# Minibinder design against a Ralstonia DUF4258 protein

The target is a DUF4258 domain-containing protein from Ralstonia. Its binding site spans several strands and the surrounding loops, where aromatic and aliphatic side chains lie among charged ones.

Target sequence: MNKLITTIIFALLFIPQRHTMAAGKLVNEISATKKPERFKPNRVDNIVKKYITEGISKSTAKEILASEGFKVTEEETRQPIPDCPDCESSVVVGRYDHKPILSLVYDYGIAIEIGFRNGNVAVVRGWYVKNTY

The starting design is a 93-residue minibinder: MPLKLKFSLEKLKKIAELAKADPRIREVKVTDDGSIYAEADRQKSVDAFIDQLEDYLKENPDLKGYRLEYFQLPLFSRRKRSRVGQFISIVPA

Structure prediction before any mutation:
């Protein structure tokens, strides 16, 4: 096999990741875990933390979530952020909903909540859920 | 698998009845491990249900040492119908 052709194929495989800044790796890693049962979300904090590192800025955290395909908002908390009594009163929220090609509905969803201390990531929570509609 | 939280039938029935007090709550599912799912037409109805759950925890001595844990926003979107769904866990404080 021609070495140039092999090199081009590998480069083409990486282009989507470069254009999207690791787009899909976080979603793919969560999606590869055990599927959640209806009404019983799986916590995926440990996976999210690999991509949203404590100490990075709010703007960087939002950029990472957006590049992974999440809808990103900033919201005021309705409850104190667990394990972070000194966190800011607002959170960054990332939402992702998956739709199988042959489905009229979204089957699974991912919700990420990021709390901040002095503008930097201090706590990360993640839920992998089976959509119920 | 972590130790499941078991609720008596009376407590599960009371939680379900709190949800039915607001006719805008379309569905409530309660499991024996303390997982609760509530579905409504608007977030305000779910927020009111969560407030009632908080009061229920305060009033029930059997649930001292527990708190509610939930995501700040509804966890799913709806295309055909405006709906919000909330997963709520009763967890050790």
């Amino acid at each position: 096999m021609n070495k140039l052709i092999t090199t081009i194929i590998f480069a083409l495989l990486f282009i989507p990741q470069r254009h999207t800044m690791a787009a899909g790796k976080l979603v793919n890693e969560i999606s590869a875990t055990k599927k959640p049962e209806r009404f019983k979300p799986n916590r995926v904090d440990n996976i999210v933390k690999k991509y949203i590192t404590e100490g990075i800025s709010k703007s960087t955290a939002k950029e990472i979530l957006a590049s992974e395909g999440f809808k990103v908002t900033e919201e005021e908390t309705r409850q104190p952020i667990p394990d972070c009594p000194d966190c800011e009163s607002s959170v960054v929220v990332g939402r992702y909903d998956h739709k199988p090609i042959l489905s009229l509905v979204y089957d699974y969803g991912i919700a990420i909540e990021i709390g901040f201390r002095n503008g930097n990531v201090a706590v990360v929570r993640g839920w992998y859920v089976k959509n119920t509609y | 698998m972590p130790l499941k939280l078991k609720f008596s039938l009376e407590k599960l029935k009371k939680i379900a009845e709190l949800a039915k007090a607001d006719p805008r709550i379309r569905e409530v599912k309660v499991t024996d491990d303390g997982s609760i799912y509530a579905e409504a037409d608007r977030q305000k109805s779910v927020d009111a249900f969560i407030d009632q759950l908080e009061d229920y925890l305060k009033e029930n001595p059997d649930l001292k040492g527990y708190r509610l844990e939930y995501f700040q926003l509804p966890l799913f979107s709806r295309r055909k119908r405006s709906r919000v769904g909330q997963f709520i866990s009763i967890v050790p404080a």

All structures and binding changes here are computed predictions, not laboratory measurements. Each trial mutates the incumbent, the best design so far, and is judged against it. Mutations are always in the binder, and they carry forward only when the variant becomes the incumbent.

## Trial 1: L5H

L5H is expected to reduce affinity sharply. Binder L5, in helix 1, has no stable contact with the target, yet the histidine variant cannot be placed with confidence. Interface contacts do not explain this, though a polar ring replacing leucine may disturb the binder's own packing.

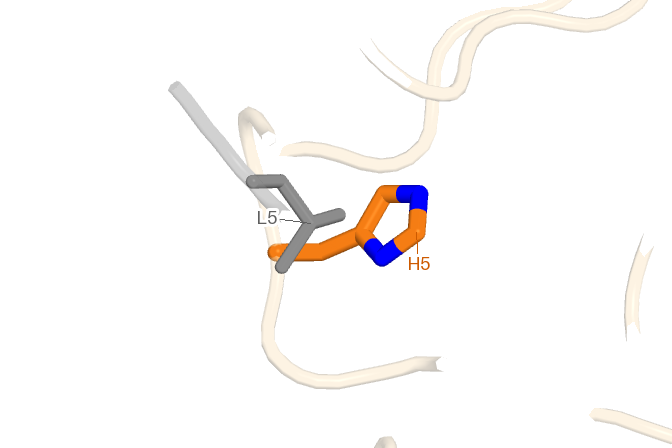
L5H on the incumbent's pose, with the old side chain gray and the new one orange; target residues, blue in close-ups, are too distant to appear. Each close-up shows one of several predicted models, with close polar atoms joined by dashes; some don't hold up in repeat predictions, and the text doesn't count them.

## Trial 2: F7Y, E27K and L73M

With F7Y, E27K and L73M, predicted affinity rises, and the variant becomes the incumbent. Binder loop residue 73 leaves target E75 and V93 and, as methionine, lies against target V129, N131 and T132. The binder shifts: its F71 trades target V93 and E113 for P41, its E69 reaches target W127, and its D32 replaces D33 in pairing with target K40.

Binder position 7, in helix 1, still has no lasting contact, while K27 on strand 1 sits near the like charge of target R38. The flexible methionine is thus a plausible source of the gain, but no variant isolates it.

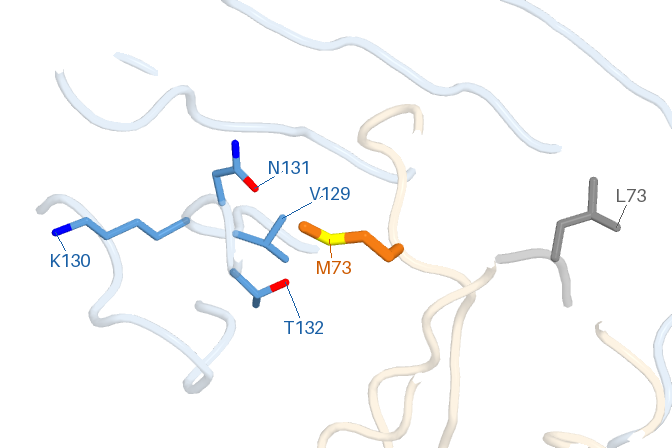
L73M with target V129, K130, N131 and T132, the old binder overlaid on the new pose.

## Trial 3: R67E and F71K

The pair R67E and F71K ranks far worse, with no reliable binding pose. Both sit on binder strand 3. R67 lies against target P82 and near target R125, where an acid might seem welcome. Binder F71, however, nestles among target P41, A111, W127 and V129. Putting a charge into that hydrophobic patch is probably costly, although the two effects cannot be separated.

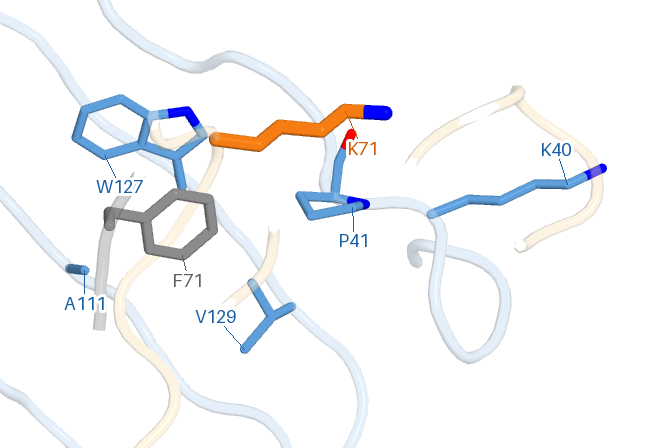
F71K on the incumbent's pose, with target K40, P41, A111, W127 and V129.

## Trial 4: F76Y and F87I

F76Y and F87I leave predicted affinity about level, so the incumbent stays. The pose moves, taking binder loop residue 76 from target D97 to V129 and T132. On strand 4, the smaller I87 keeps target F39 and P41 but gives up V129 and T132. The tyrosine may compensate by covering the surface that isoleucine vacates.

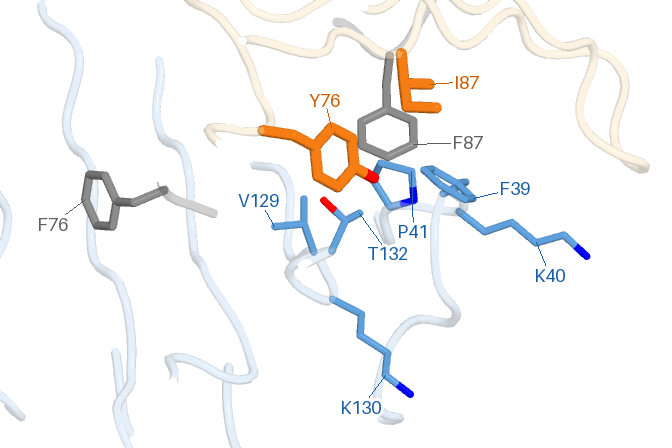
F76Y and F87I with target F39, K40, P41, V129, K130 and T132, the old binder overlaid on the new pose.

## Trial 5: S35A and L68S

Combining S35A with L68S underperforms badly in silico, leaving the pose uncertain. In the incumbent, S35 on strand 2 only grazes target F39 and P41, and L68 on strand 3 only grazes target Q79. Such light contacts hardly explain the loss. Replacing leucine with a small polar residue may instead loosen the binder's core.

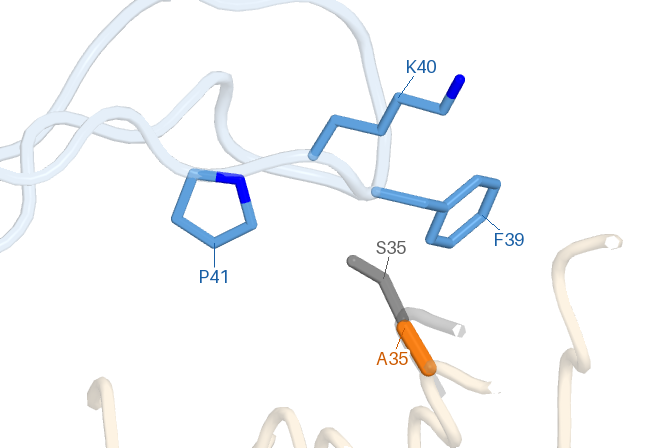
S35A with target F39, K40 and P41.

## Trial 6: F71V

Predicted affinity falls steeply with F71V alone, and no dependable complex emerges. Valine is hydrophobic and suits a strand, but it is much smaller than phenylalanine. The patch formed by target P41, A111, W127 and V129 appears to need the reach and broad face of the ring.

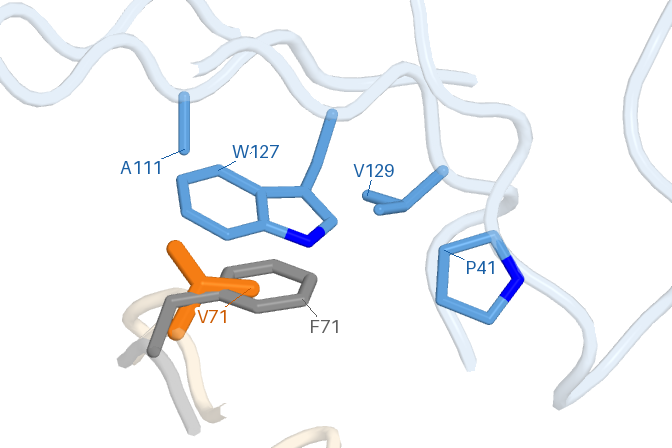
F71V with target P41, A111, W127 and V129.

## Trial 7: L68M and F76K

The modelled interface deteriorates severely with L68M and F76K, and the binder's placement becomes unclear. Binder F76 rests against target D97, so lysine might have offered a salt bridge, but no benefit is evident. Binder L68 only brushes target Q79. Its involvement in another large loss suggests a structural role, though neither case isolates it.

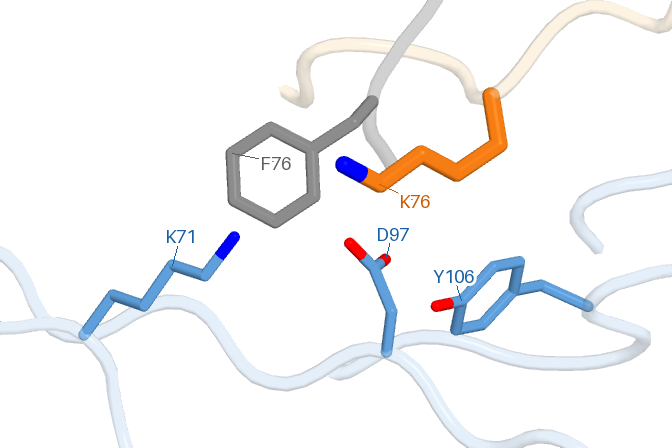
F76K with target K71, D97 and Y106.

## Trial 8: K4D, F71V and R78G

Together, K4D, F71V and R78G rank far worse and yield no trustworthy pose. Neither binder K4, in helix 1, nor binder R78, in a loop, holds a consistent target contact. Removing the F71 ring is enough for a large loss in trial 6, so this result says little about the other mutations.

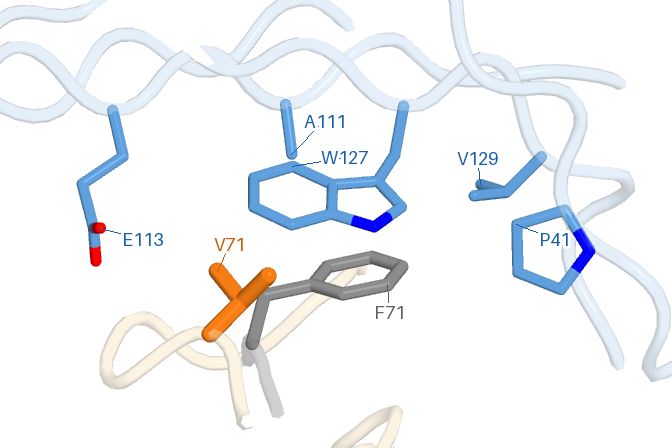
F71V with target P41, A111, E113, W127 and V129.

## Trial 9: S35M, Y37I and P74M

S35M, Y37I and P74M are expected to reduce affinity greatly, and the pose is unresolved. Binder P74 fits its loop against target R95, G109, I110, A111 and V129, and methionine would relax that constrained backbone. On strand 2, Y37I removes a ring that meets target F39 and a hydrogen bond to target T132, while S35M adds bulk nearby. Any of these could contribute.

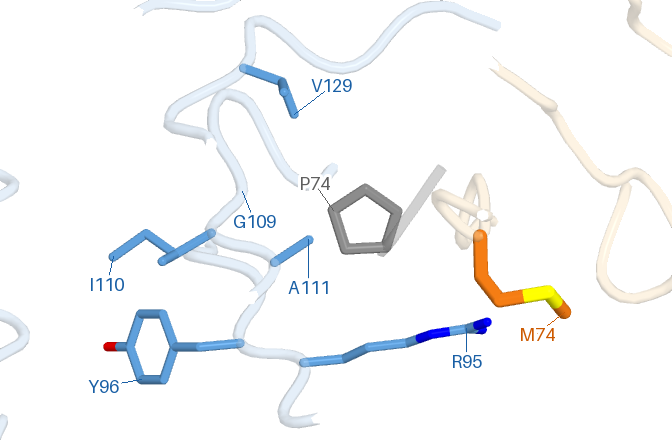
P74M with target R95, Y96, G109, I110, A111 and V129.

## Trial 10: K29W, Y37D and F76G

The variant with K29W, Y37D and F76G underperforms heavily in silico and has no convincing placement. Binder K29, on strand 1, and Y37 both lean on target F39. A bulky tryptophan and a short acid probably fit that aromatic surface poorly, and glycine removes the side chain beside target D97. Their individual costs are unknown.

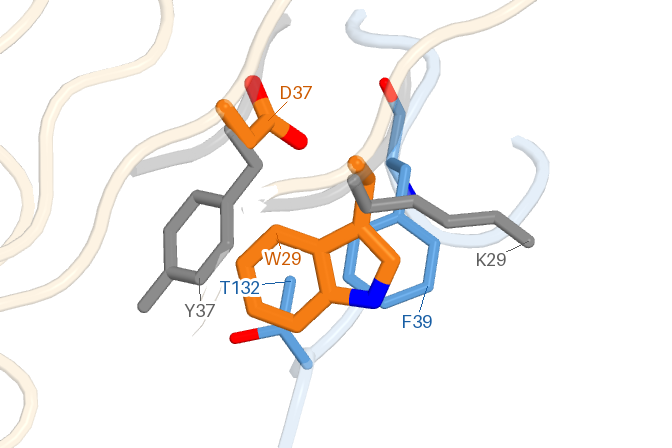
K29W and Y37D on the incumbent's pose, with target F39 and T132.

## Trial 11: E69L

E69L makes predicted affinity fall sharply, with no well-defined pose remaining. Binder E69, on strand 3, forms salt bridges with target R43 and R125 and touches target W127. Leucine could offer nonpolar contact to the tryptophan but cannot pair with either arginine, which suggests that the negative charge matters here.

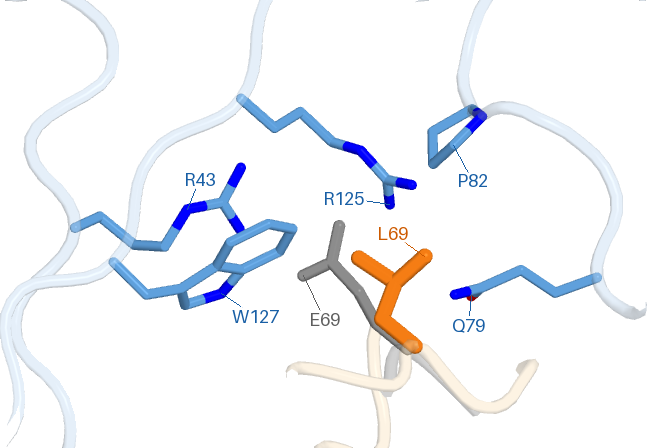
E69L on the incumbent's pose, with target R43, Q79, P82, R125 and W127.

## Trial 12: M73I and L75E

With M73I and L75E, the modelled interface deteriorates greatly. In the binder's loop, I73 only skims target V129 and loses N131 and T132. Binder residue 75 leaves target D97 for a marginal contact with target K71, and binder Q72 loses its hydrogen bond to target R95. Isoleucine's shorter reach and repulsion between the new glutamate and target D97 are both plausible causes.

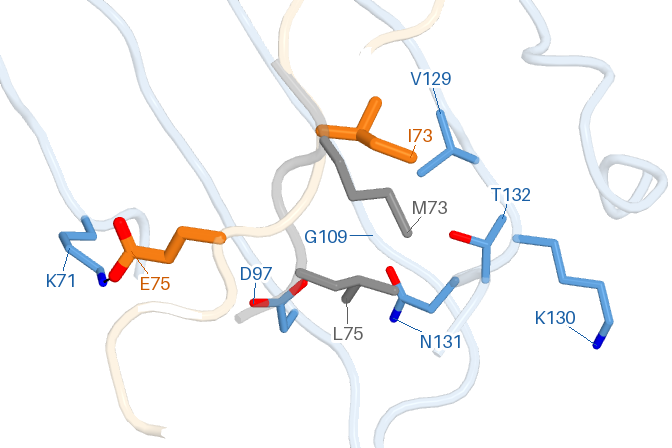
M73I and L75E with target K71, D97, G109, V129, K130, N131 and T132.

## Trial 13: R78D

R78D ranks about the same as the incumbent and is not kept. Where the binder's arginine has no persistent partner, aspartate forms a salt bridge with target K71, and binder L75 gains contact with target Y106 and Y108. The new acid also lies near target D97, and that repulsion may cancel the gains.

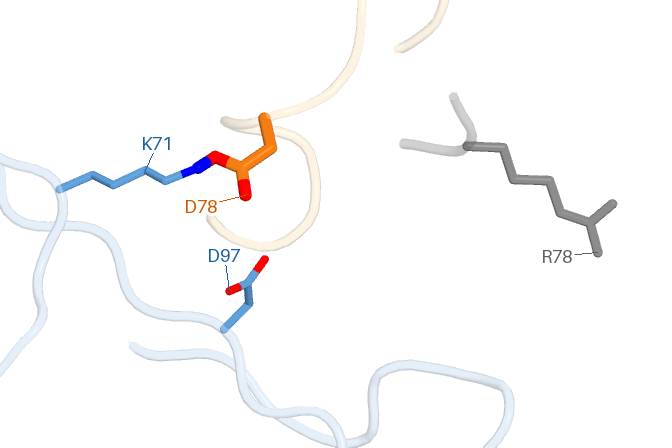
R78D with target K71 and D97, the old binder overlaid on the new pose.

## Trial 14: E69R and L75A

E69R with L75A is expected to reduce affinity severely, and the binder finds no reliable position. Arginine at binder position 69 would face target R43 and R125, turning attraction into repulsion, a reading consistent with trial 11. Shortening binder L75 beside target D97 may add to the loss.

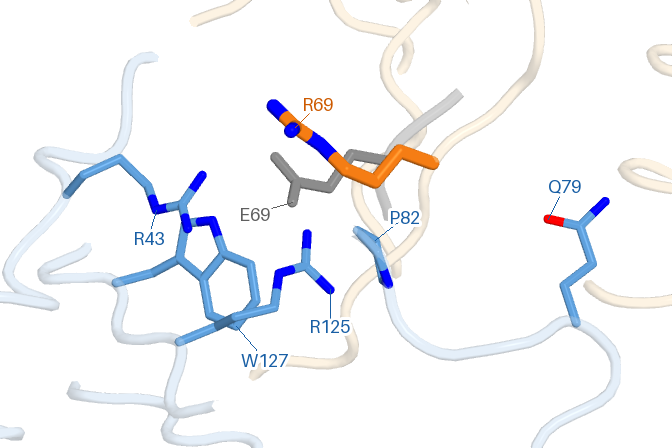
E69R with target R43, Q79, P82, R125 and W127.

## Trial 15: D32E, P74V and R78K

The loop mutations D32E, P74V and R78K rank far worse. In a shifted pose, binder V74 retains only a glancing contact with target R95 in place of proline's broad fit. Binder E32 loses the salt bridge to target K40, and binder K78 stays unengaged. Losing proline is a likely cause, as it may be in trial 9, but it is not tested alone.

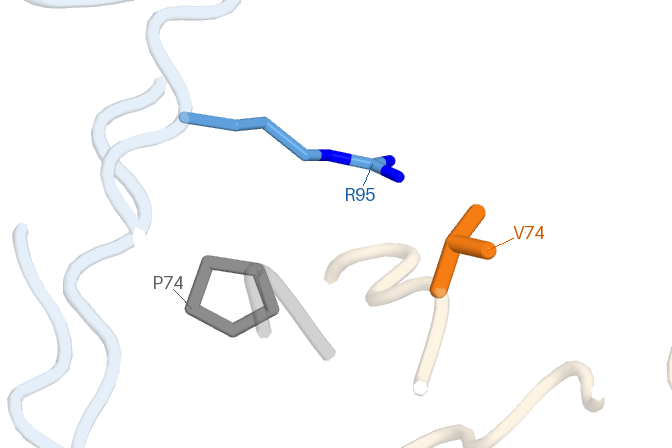
P74V with target R95, the old binder overlaid on the new pose.

## Trial 16: E69D, F71V and F87Y

Predicted affinity falls with E69D, F71V and F87Y. Binder D69 keeps the salt bridges to target R43 and R125, and binder Y87 gains a hydrogen bond to the backbone of target K130. Binder V71, however, reaches only target W127, which probably explains the decline. The loss is milder than with F71V alone, so the accompanying mutations appear to compensate in part.

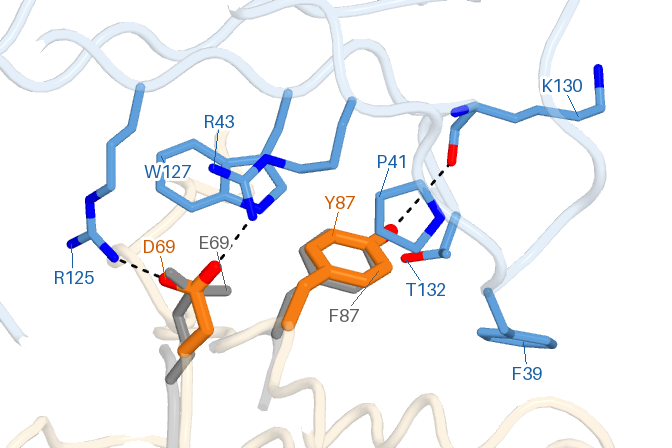
F87Y and E69D with target F39, P41, R43, R125, W127, K130 and T132.

## Trial 17: D47E

D47E outperforms the incumbent in silico and is carried forward. In binder helix 2, aspartate both rests against target R78 and forms a salt bridge with it, whereas glutamate keeps the contact without the bridge. The longer side chain may sit more comfortably, but the contacts do not explain the gain.

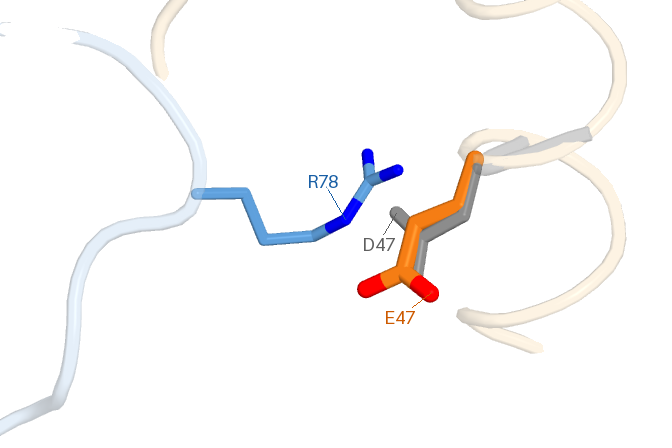
D47E with target R78.

## Trial 18: E69D and F76S

The modelled interface improves with E69D and F76S, and both join the incumbent. Binder D69 keeps the salt bridge to target R125 while giving up target R43 and W127. Binder F76 now only brushes target D97, whereas S76 makes a backbone hydrogen bond to it. Binder Y70 also gains a hydrogen bond to target R78. A small polar residue may let the loop settle beside the target's aspartate, though the credit belongs to the pair.

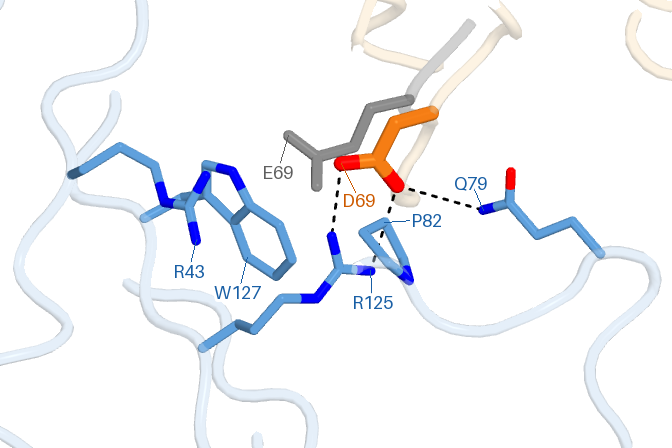
E69D with target R43, Q79, P82, R125 and W127.

## Trial 19: E47N and F71V

With E47N and F71V, predicted affinity falls a long way. The shorter, neutral binder N47 scarcely reaches target R78, and binder V71 again keeps target W127 while losing P41, A111 and V129. This matches the other F71V variants, leaving the cost of E47N uncertain.

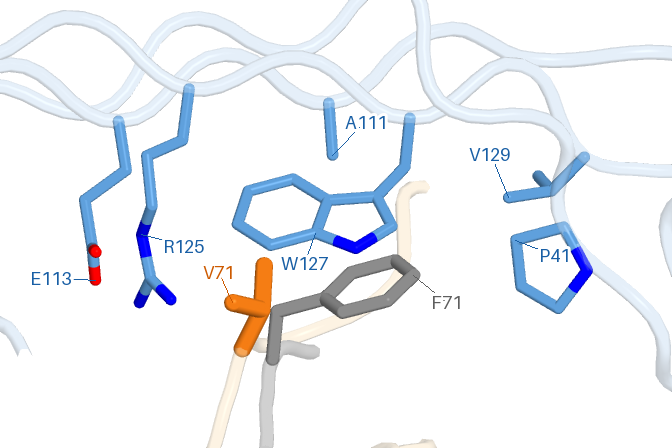
F71V with target P41, A111, E113, R125, W127 and V129.

## The final design: F7Y, E27K, D47E, E69D, L73M and F76S

The best design is that of trial 18, which includes the mutations from trials 2 and 17. It ranks far better than the start, and its interface is predicted with confidence.

Final sequence: MPLKLKYSLEKLKKIAELAKADPRIRKVKVTDDGSIYAEADRQKSVEAFIDQLEDYLKENPDLKGYRLDYFQMPLSSRRKRSRVGQFISIVPA

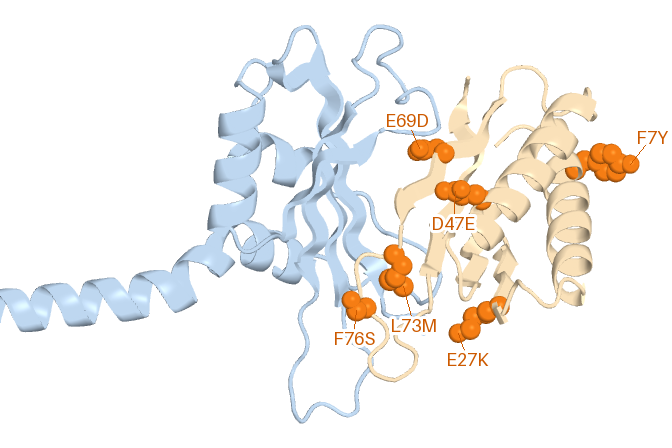
The final complex, with the target pale blue, the binder pale orange and side chains that differ from the start as orange spheres.

## What this target wants from a binder

The clearest evidence concerns binder strand 3. The predictions favor phenylalanine at 71, spanning target P41, A111, W127 and V129, and an acid at 69, either glutamate or aspartate, facing target R125. In helix 2, they prefer glutamate to aspartate at 47, beside target R78.

Support for the following loop comes from combined mutations and is less certain. The favored binder has methionine at 73 against target N131, T132 and Y133, and proline at 74 against the strands bearing target R95 and A111. Leucine at 75 and serine at 76 sit beside target D97. Binder Y37 and F87 cover target F39 and T132 with aromatic rings, though isoleucine at 87 is tolerated alongside F76Y.

The predictions argue against shrinking or charging binder residue 71, removing or reversing the charge at 69 and, more tentatively, replacing binder P74 or Y37. They also favor keeping binder L5 and probably L68, which may support the fold despite having little or no contact with the target. A new salt bridge does not by itself ensure higher predicted affinity, particularly with a like charge nearby.